Interviewer: What is the target, and where is the site?

Designer: It is an NfeD-like C-terminal domain-containing protein, possibly just one domain. The site is a largely hydrophobic stretch of strands with neighbouring loops. Every structure and binding outcome here is computed, not measured.

Interviewer: The target sequence is: MAADVIGKYARVTAAITPGHLGEVVIEVRFGTERFLARAADGESTIPKHAQVLVVNSLGGRTVEVVPVK

The starting nanobody is: QVQLVESGGGVVQPGRSLRLSCAASGFTSNVLMIGWYRQAPGKQRELVARILDQFGFINYADSVKGRFTISRDNSKNTMYLQMNSLKPEDTAVYYCAALVKYGDNDARIHWGQGTQVTVSS

Predicted structure:
């Protein structure tokens, strides 16, 4: 069952770089799920361990994120 | 406080146009993104169009490219979605959204209440 993840915080578990998907974990119902992730601006590098906010779901367990800190 | 109020939804025939408006109040100088999302019954909410504020970078969902245009009028604190060549597949509740940064550890997405768009033959 796919959860609506837009608006949720996530933590980067593999760095996100321009042109390359990274990975985030998102707290969902009763646990966490891993998603592939890219920066919403297409230009930012977001390091491992950063907190991000999910602003879009692209399907295929892939999300777009913006850094929070 | 940021408040977002959508208007302009309705029932239209395929091939027709609608323009959605999103009136904003309480906007701060730290708006990172504004945009339109939609949710059809039984489906997940999806991005339709967004503006990333720092550079004015605009993205559209592939399903609406060439048909929808997002714009804003900063003098009126209003964002628009021009929807041309509407299809039954565009039927959804449309939400305007703003991503606002309140501090280094505090960014939040704000949603309007939504406006229904129904495209029926």
């Amino acid at each position: 069952m796919a959860a609506d993840v837009i608006g949720k915080y996530a933590r980067v578990t593999a760095a996100i770089t321009p042109g390359h998907l990274g990975e985030v974990v998102i707290e969902v119902r009763f646990g966490t799920e891993r998603f592939l992730a890219r920066a919403a601006d297409g230009e930012s590098t977001i390091p491992k361990h950063a907190q991000v906010l999910v602003v879009n779901s692209l399907g295929g367990r892939t999300v777009e994120v913006v850094p929070v800190k | 406080q940021v408040q977002l109020v959508e208007s302009g939804g309705g029932v239209v025939q395929p091939g027709r146009s609608l323009r959605l408006s999103c009136a904003a109040s309480g906007f701060t100088s730290n708006v990172l993104m504004i945009g339109w999302y939609r949710q059809a019954p039984g489906k997940q909410r999806e991005l339709v169009a967004r503006i990333l504020d720092q550079f004015g970078f605009i993205n559209y969902a592939d399903s609406v490219k060439g048909r929808f245009t997002i714009s804003r009028d900063n003098s009126k604190n209003t964002m628009y979605l021009q929807m041309n060549s509407l299809k039954p597949e565009d039927t959804a509740v449309y939400y305007c959204a703003a991503l606002v940064k309140y501090g280094d550890n505090d960014a939040r997405i704000h949603w309007g209440q939504g406006t229904q768009v129904t495209v029926s033959s």

How do they meet?

Designer: Numbering each chain sequentially, binder M33 in CDR1 meets target V55, CDR2 reaches target A40 and D41, and L99 in CDR3 covers target L53 and V66. The binder's framework contributes too, with Y37 and W111 against target I6.

Interviewer: What does the binder replacement pair A107L/I109R do?

Designer: This candidate is predicted to bind much more weakly than the start, our reference. Binder A107 lay against target V68 and I109 against target G7. Larger side chains may not fit there, but the new pose is unreliable.

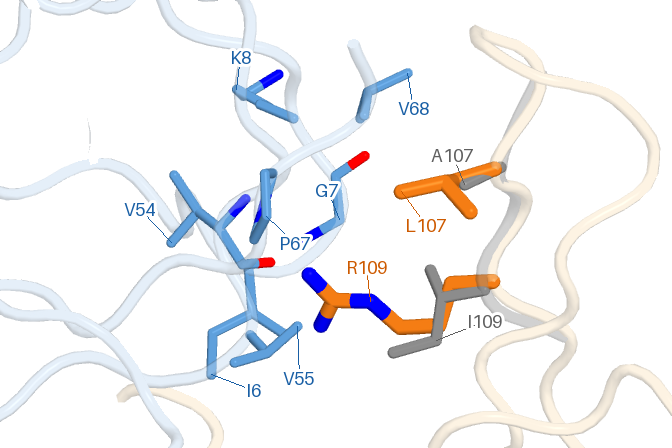
A107L/I109R overlaid on the reference pose near target G7 and V68, with old side chains gray, new ones orange and target residues blue. Dashes in these pictures mark polar contacts in a single prediction; some don't hold up in repeat predictions, and the text doesn't count them.

Interviewer: And L52V/D104I/R108E?

Designer: Predicted binding is weaker. Binder L52 rested on target A40 and D41, while the other two were peripheral. Valine may fall short, though no dependable pose confirms that.

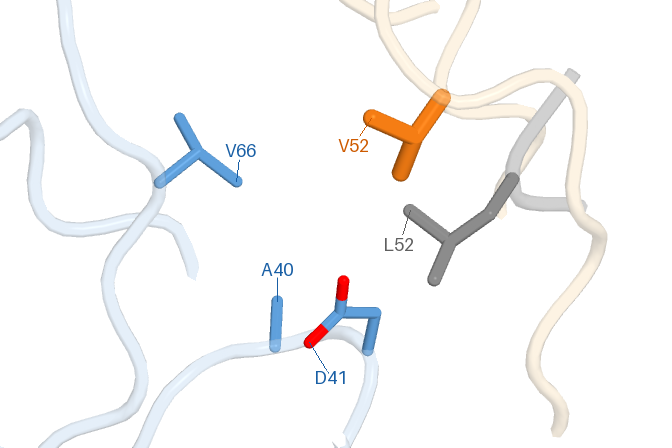
L52V beside target A40, D41 and V66.

Interviewer: What about M33V alone?

Designer: It is predicted to bind more weakly. Methionine reached target V55, and the shorter valine perhaps cannot, although its placement is uncertain.

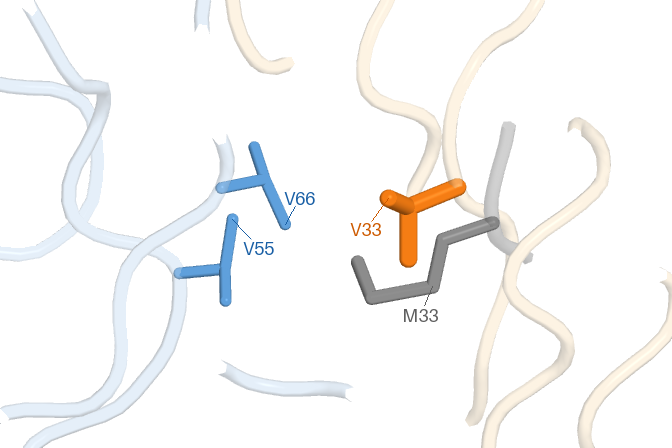
M33V near target V55 and V66.

Interviewer: How does M33I/A107V/I109Y fare?

Designer: Binding is expected to be far weaker. The original residues touched target V55, V68 and G7, respectively. Branching or bulk may spoil those fits, but the pose is unresolved.

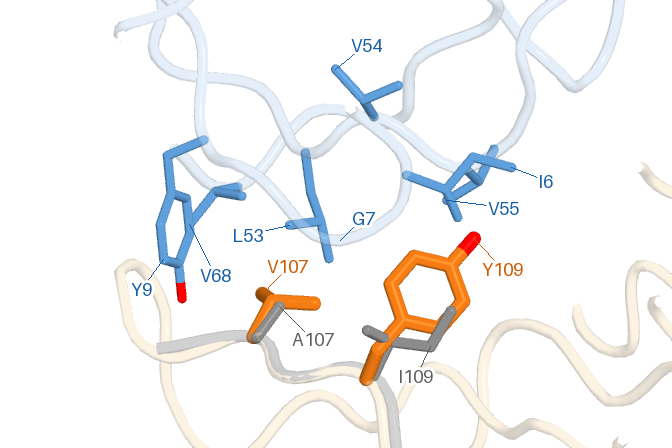
A107V/I109Y overlaid on the reference pose near target G7, Y9 and V68.

Interviewer: And L99K/D104Y?

Designer: It is predicted to bind much more weakly, with no trustworthy pose. Binder D104 was marginal, so the likelier cost is putting charged lysine where leucine covered the hydrophobic target L53 and V66.

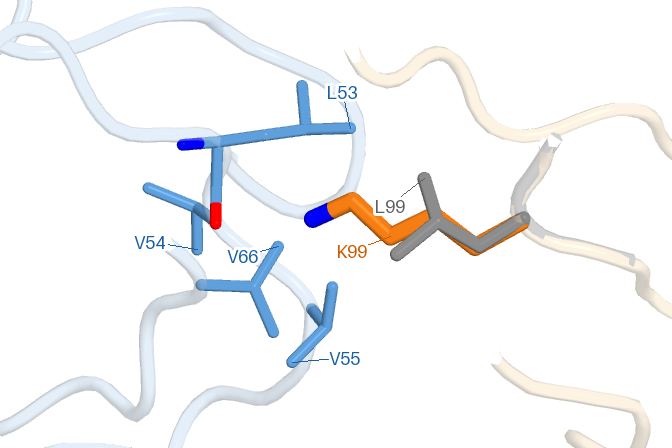
L99K overlaid on the reference pose near target L53 and V66.

Interviewer: What happens with Q54I/F57L?

Designer: This candidate is predicted to bind more tightly and becomes the reference. Binder L57 settles against target D41, which phenylalanine only grazed, while position 54 stays unengaged. Binder N105 trades contact with target K69 for a backbone hydrogen bond to target Y9, and binder L52 leaves D41. Leucine may fit that loop better, but neither replacement is isolated.

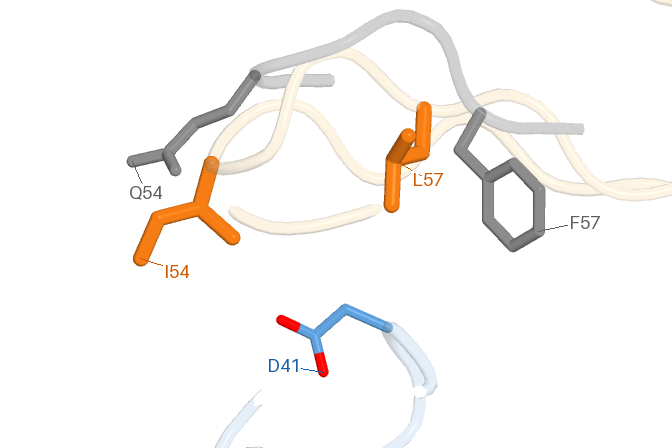
Q54I/F57L with target D41.

Interviewer: And K101V?

Designer: Predicted binding tightens, so it carries forward. Lysine skimmed target V68, whereas valine skims target Y9. The pose shifts, bringing binder L99 onto target V55 and giving up backbone hydrogen bonds to Y9. Shedding a charge near this hydrophobic surface may help, since valine's own contact explains little.

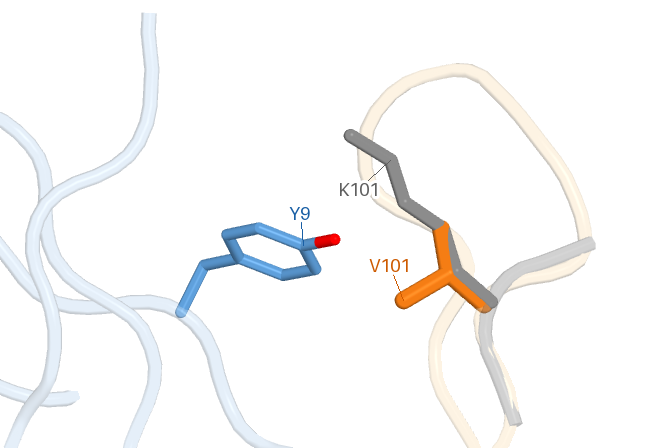
K101V near target Y9, with the old binder overlaid on the new pose.

Interviewer: What about R50Y/L57Q/D106F?

Designer: It is predicted to bind far more weakly. Binder R50 hydrogen-bonded to the target's A40 backbone and formed a salt bridge with its E64; tyrosine merely leans on A40. In the shifted pose, binder Q57 hardly reaches target D41, and position 106 stays peripheral. The losses may add up.

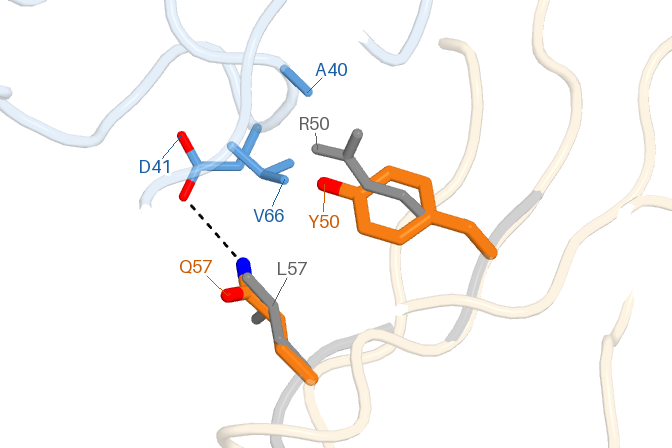
R50Y/L57Q near target A40 and D41, with the old binder overlaid on the new pose.

Interviewer: And L32F/R50M/F55D?

Designer: Tighter binding is predicted, making this the reference. Binder F32 covers target L53 and V66, which leucine only brushed. M50 exchanges arginine's polar bonds for contact with target V55, while binder position 55 lets go of target D41 and V66. The pose shifts, with framework hydrogen bonds now running along target V55, N56 and S57. Fuller hydrophobic coverage plausibly outweighs the losses, though the credit is shared.

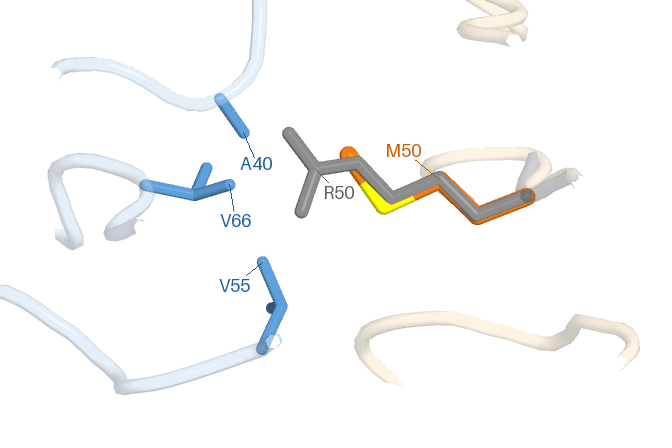
R50M near target A40 and V55, with the old binder overlaid on the new pose.

Interviewer: How does L99T/V101E/A107V compare?

Designer: It is predicted to bind much more weakly. Binder T99 keeps target L53 but loses G7, and binder M33 leaves target V55. V107 still meets target Y9, and E101 gains a hydrogen bond to it, apparently too little to offset the reduced hydrophobic contact.

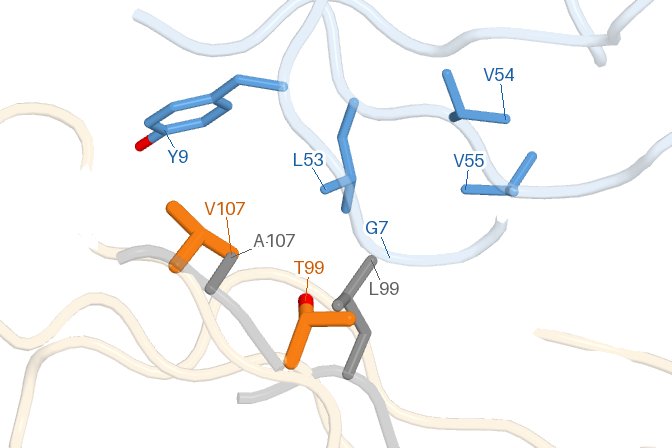
L99T/A107V near target G7, Y9 and L53.

Interviewer: What does D104L do?

Designer: Predicted binding is about the same, so the reference stays. Binder D104's backbone hydrogen bond to target Y9 disappears, and leucine finds no lasting contact, suggesting that bond is dispensable.

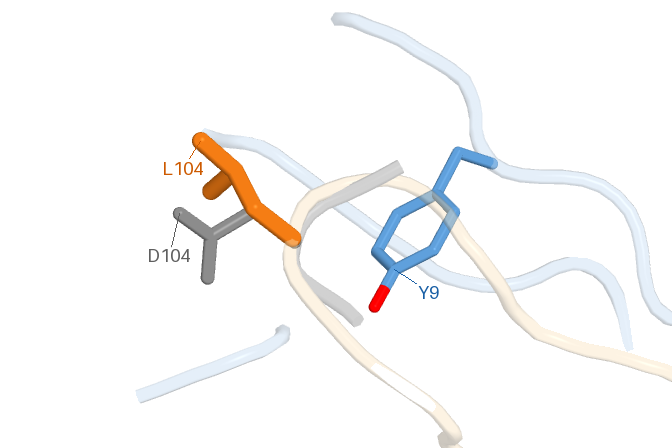
D104L beside target Y9.

Interviewer: And D106S?

Designer: It is predicted to bind about as tightly and is not kept. Either residue only grazes target Y9, and a new backbone hydrogen bond from binder N105 to Y9 brings no evident benefit.

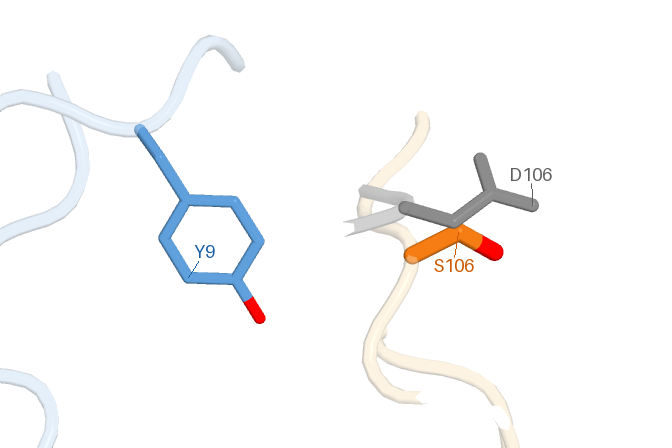
D106S beside target Y9.

Interviewer: What about M50V?

Designer: Modelled binding weakens. Valine loses methionine's contact with target V55, and binder N59 leaves target D41. Hydrophobicity alone seems insufficient without the reach.

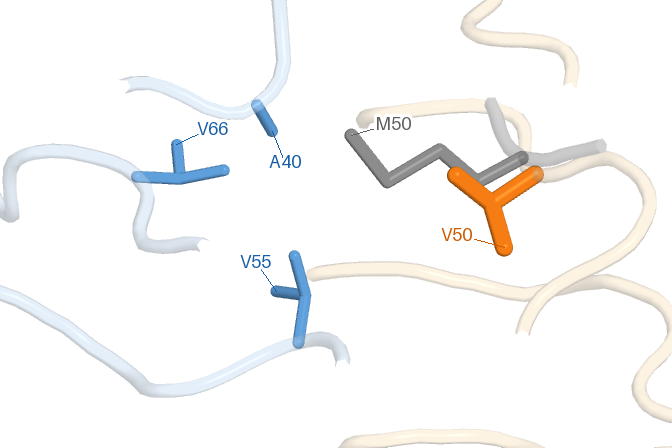
M50V near target A40, V55 and V66.

Interviewer: And F32V/M33Y?

Designer: This pair is predicted to bind far more weakly. Binder V32 retains target L53 but loses V66, while Y33 still meets target V55. The smaller residue probably leaves the patch underfilled, and tyrosine's bulk may also cost something.

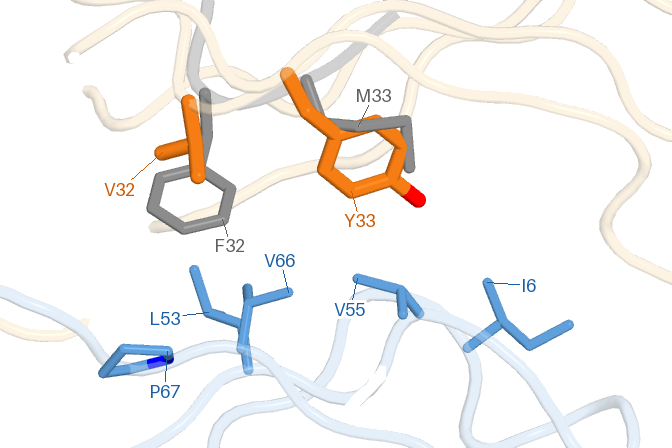
F32V/M33Y near target L53, V55 and V66.

Interviewer: How does F32L/M50Y/N105I fare?

Designer: Much weaker binding is predicted, without a credible pose. Binder N105 was peripheral, but F32 and M50 covered target L53, V66 and V55. Leucine may cover less, and a rigid tyrosine may fit worse than flexible methionine.

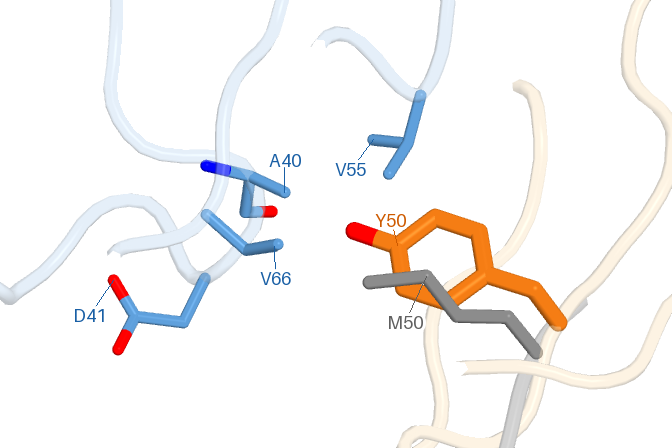
M50Y near target A40, D41 and V55.

Interviewer: And F32L/L99K/V101T?

Designer: It is predicted to bind far more weakly. Binder F32 and L99 both lay against target L53, which V101 only brushed. The new contacts are uncertain, but removing a ring and adding charge would plausibly disrupt that nonpolar cluster.

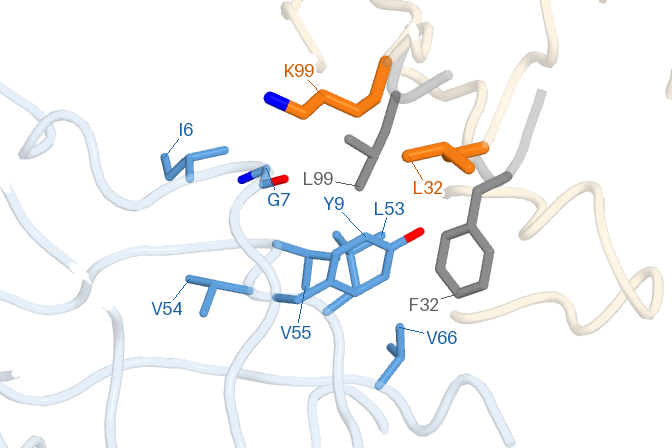
F32L/L99K near target G7, L53 and V66.

Interviewer: What happens with F32H/G103Y/D104G?

Designer: Predicted binding weakens sharply. The more polar histidine leaves target L53 and V66 and just skims Y9. Binder positions 103 and 104 lose their backbone hydrogen bonds to Y9, and binder I109 and W111 come off target I6. Moving the glycine may also reshape CDR3.

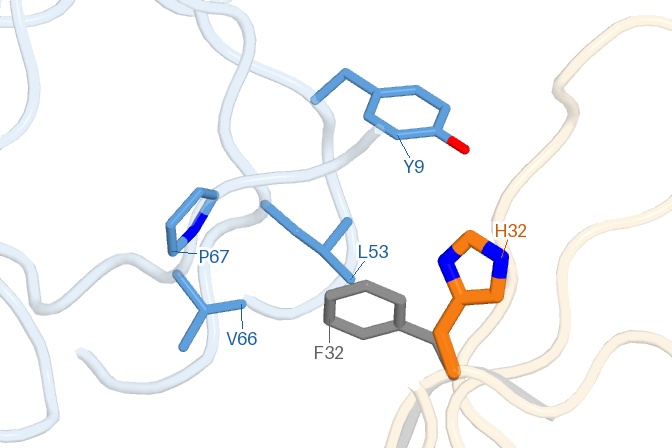
F32H near target Y9, L53 and V66.

Interviewer: And F32W/V101E/D106F?

Designer: This candidate is predicted to bind much more weakly. Binder W32 meets target Y9 and L53 but misses V66, E101 has no stable partner, and F106 finds target K8. The pose shifts, pulling binder Y37 off target I6. Tryptophan may be too large, or the new charge unwelcome.

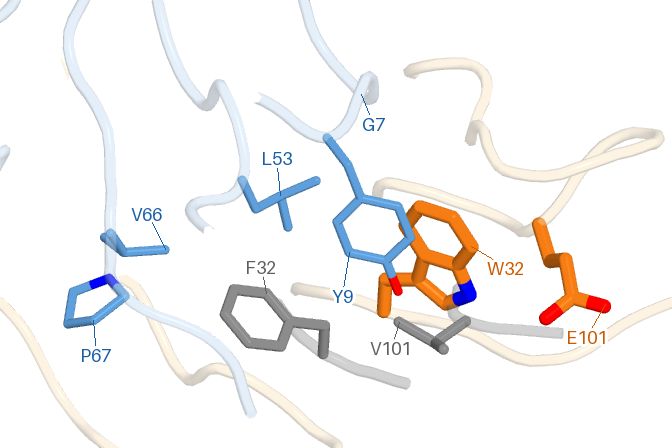
F32W/V101E near target Y9, L53 and V66.

Interviewer: Which design is best overall?

Designer: The one carrying L32F/R50M/Q54I/F55D/F57L/K101V. It is predicted to bind far more tightly than the start, with a confidently modelled interface. Its sequence is: QVQLVESGGGVVQPGRSLRLSCAASGFTSNVFMIGWYRQAPGKQRELVAMILDIDGLINYADSVKGRFTISRDNSKNTMYLQMNSLKPEDTAVYYCAALVVYGDNDARIHWGQGTQVTVSS

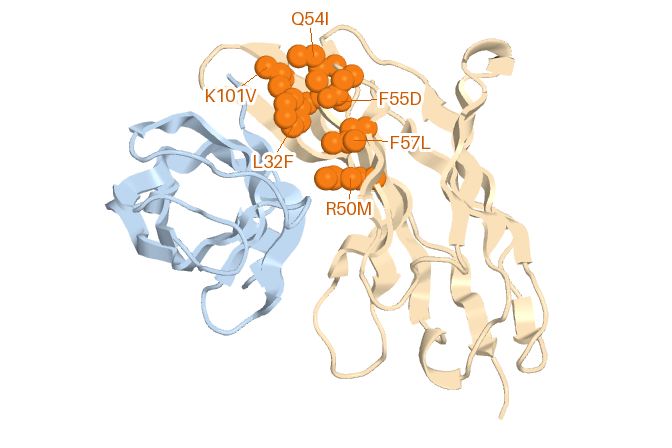
The final complex, with the target pale blue, the binder pale orange and side chains that differ from the start as orange spheres.

Interviewer: What does this target want from a binder?

Designer: The predictions favor well-fitted hydrophobic cover over target L53, V55 and V66. On the binder, that means phenylalanine at 32, long, flexible methionines at 33 and 50, and leucine at 99, with valine preferred to lysine at 101. Around them, binder Y37, I109 and W111 meet target I6, a small A107 sits against target Y9, and the framework hydrogen-bonds along target V55 to S57. Binder positions 104 and 106 each tolerate a replacement.

The predictions disfavor shortening either methionine to valine. They also argue against charge at 99, extra bulk at 107 and 109, and a smaller, larger or more polar residue at 32, though those lessons rest on combined replacements.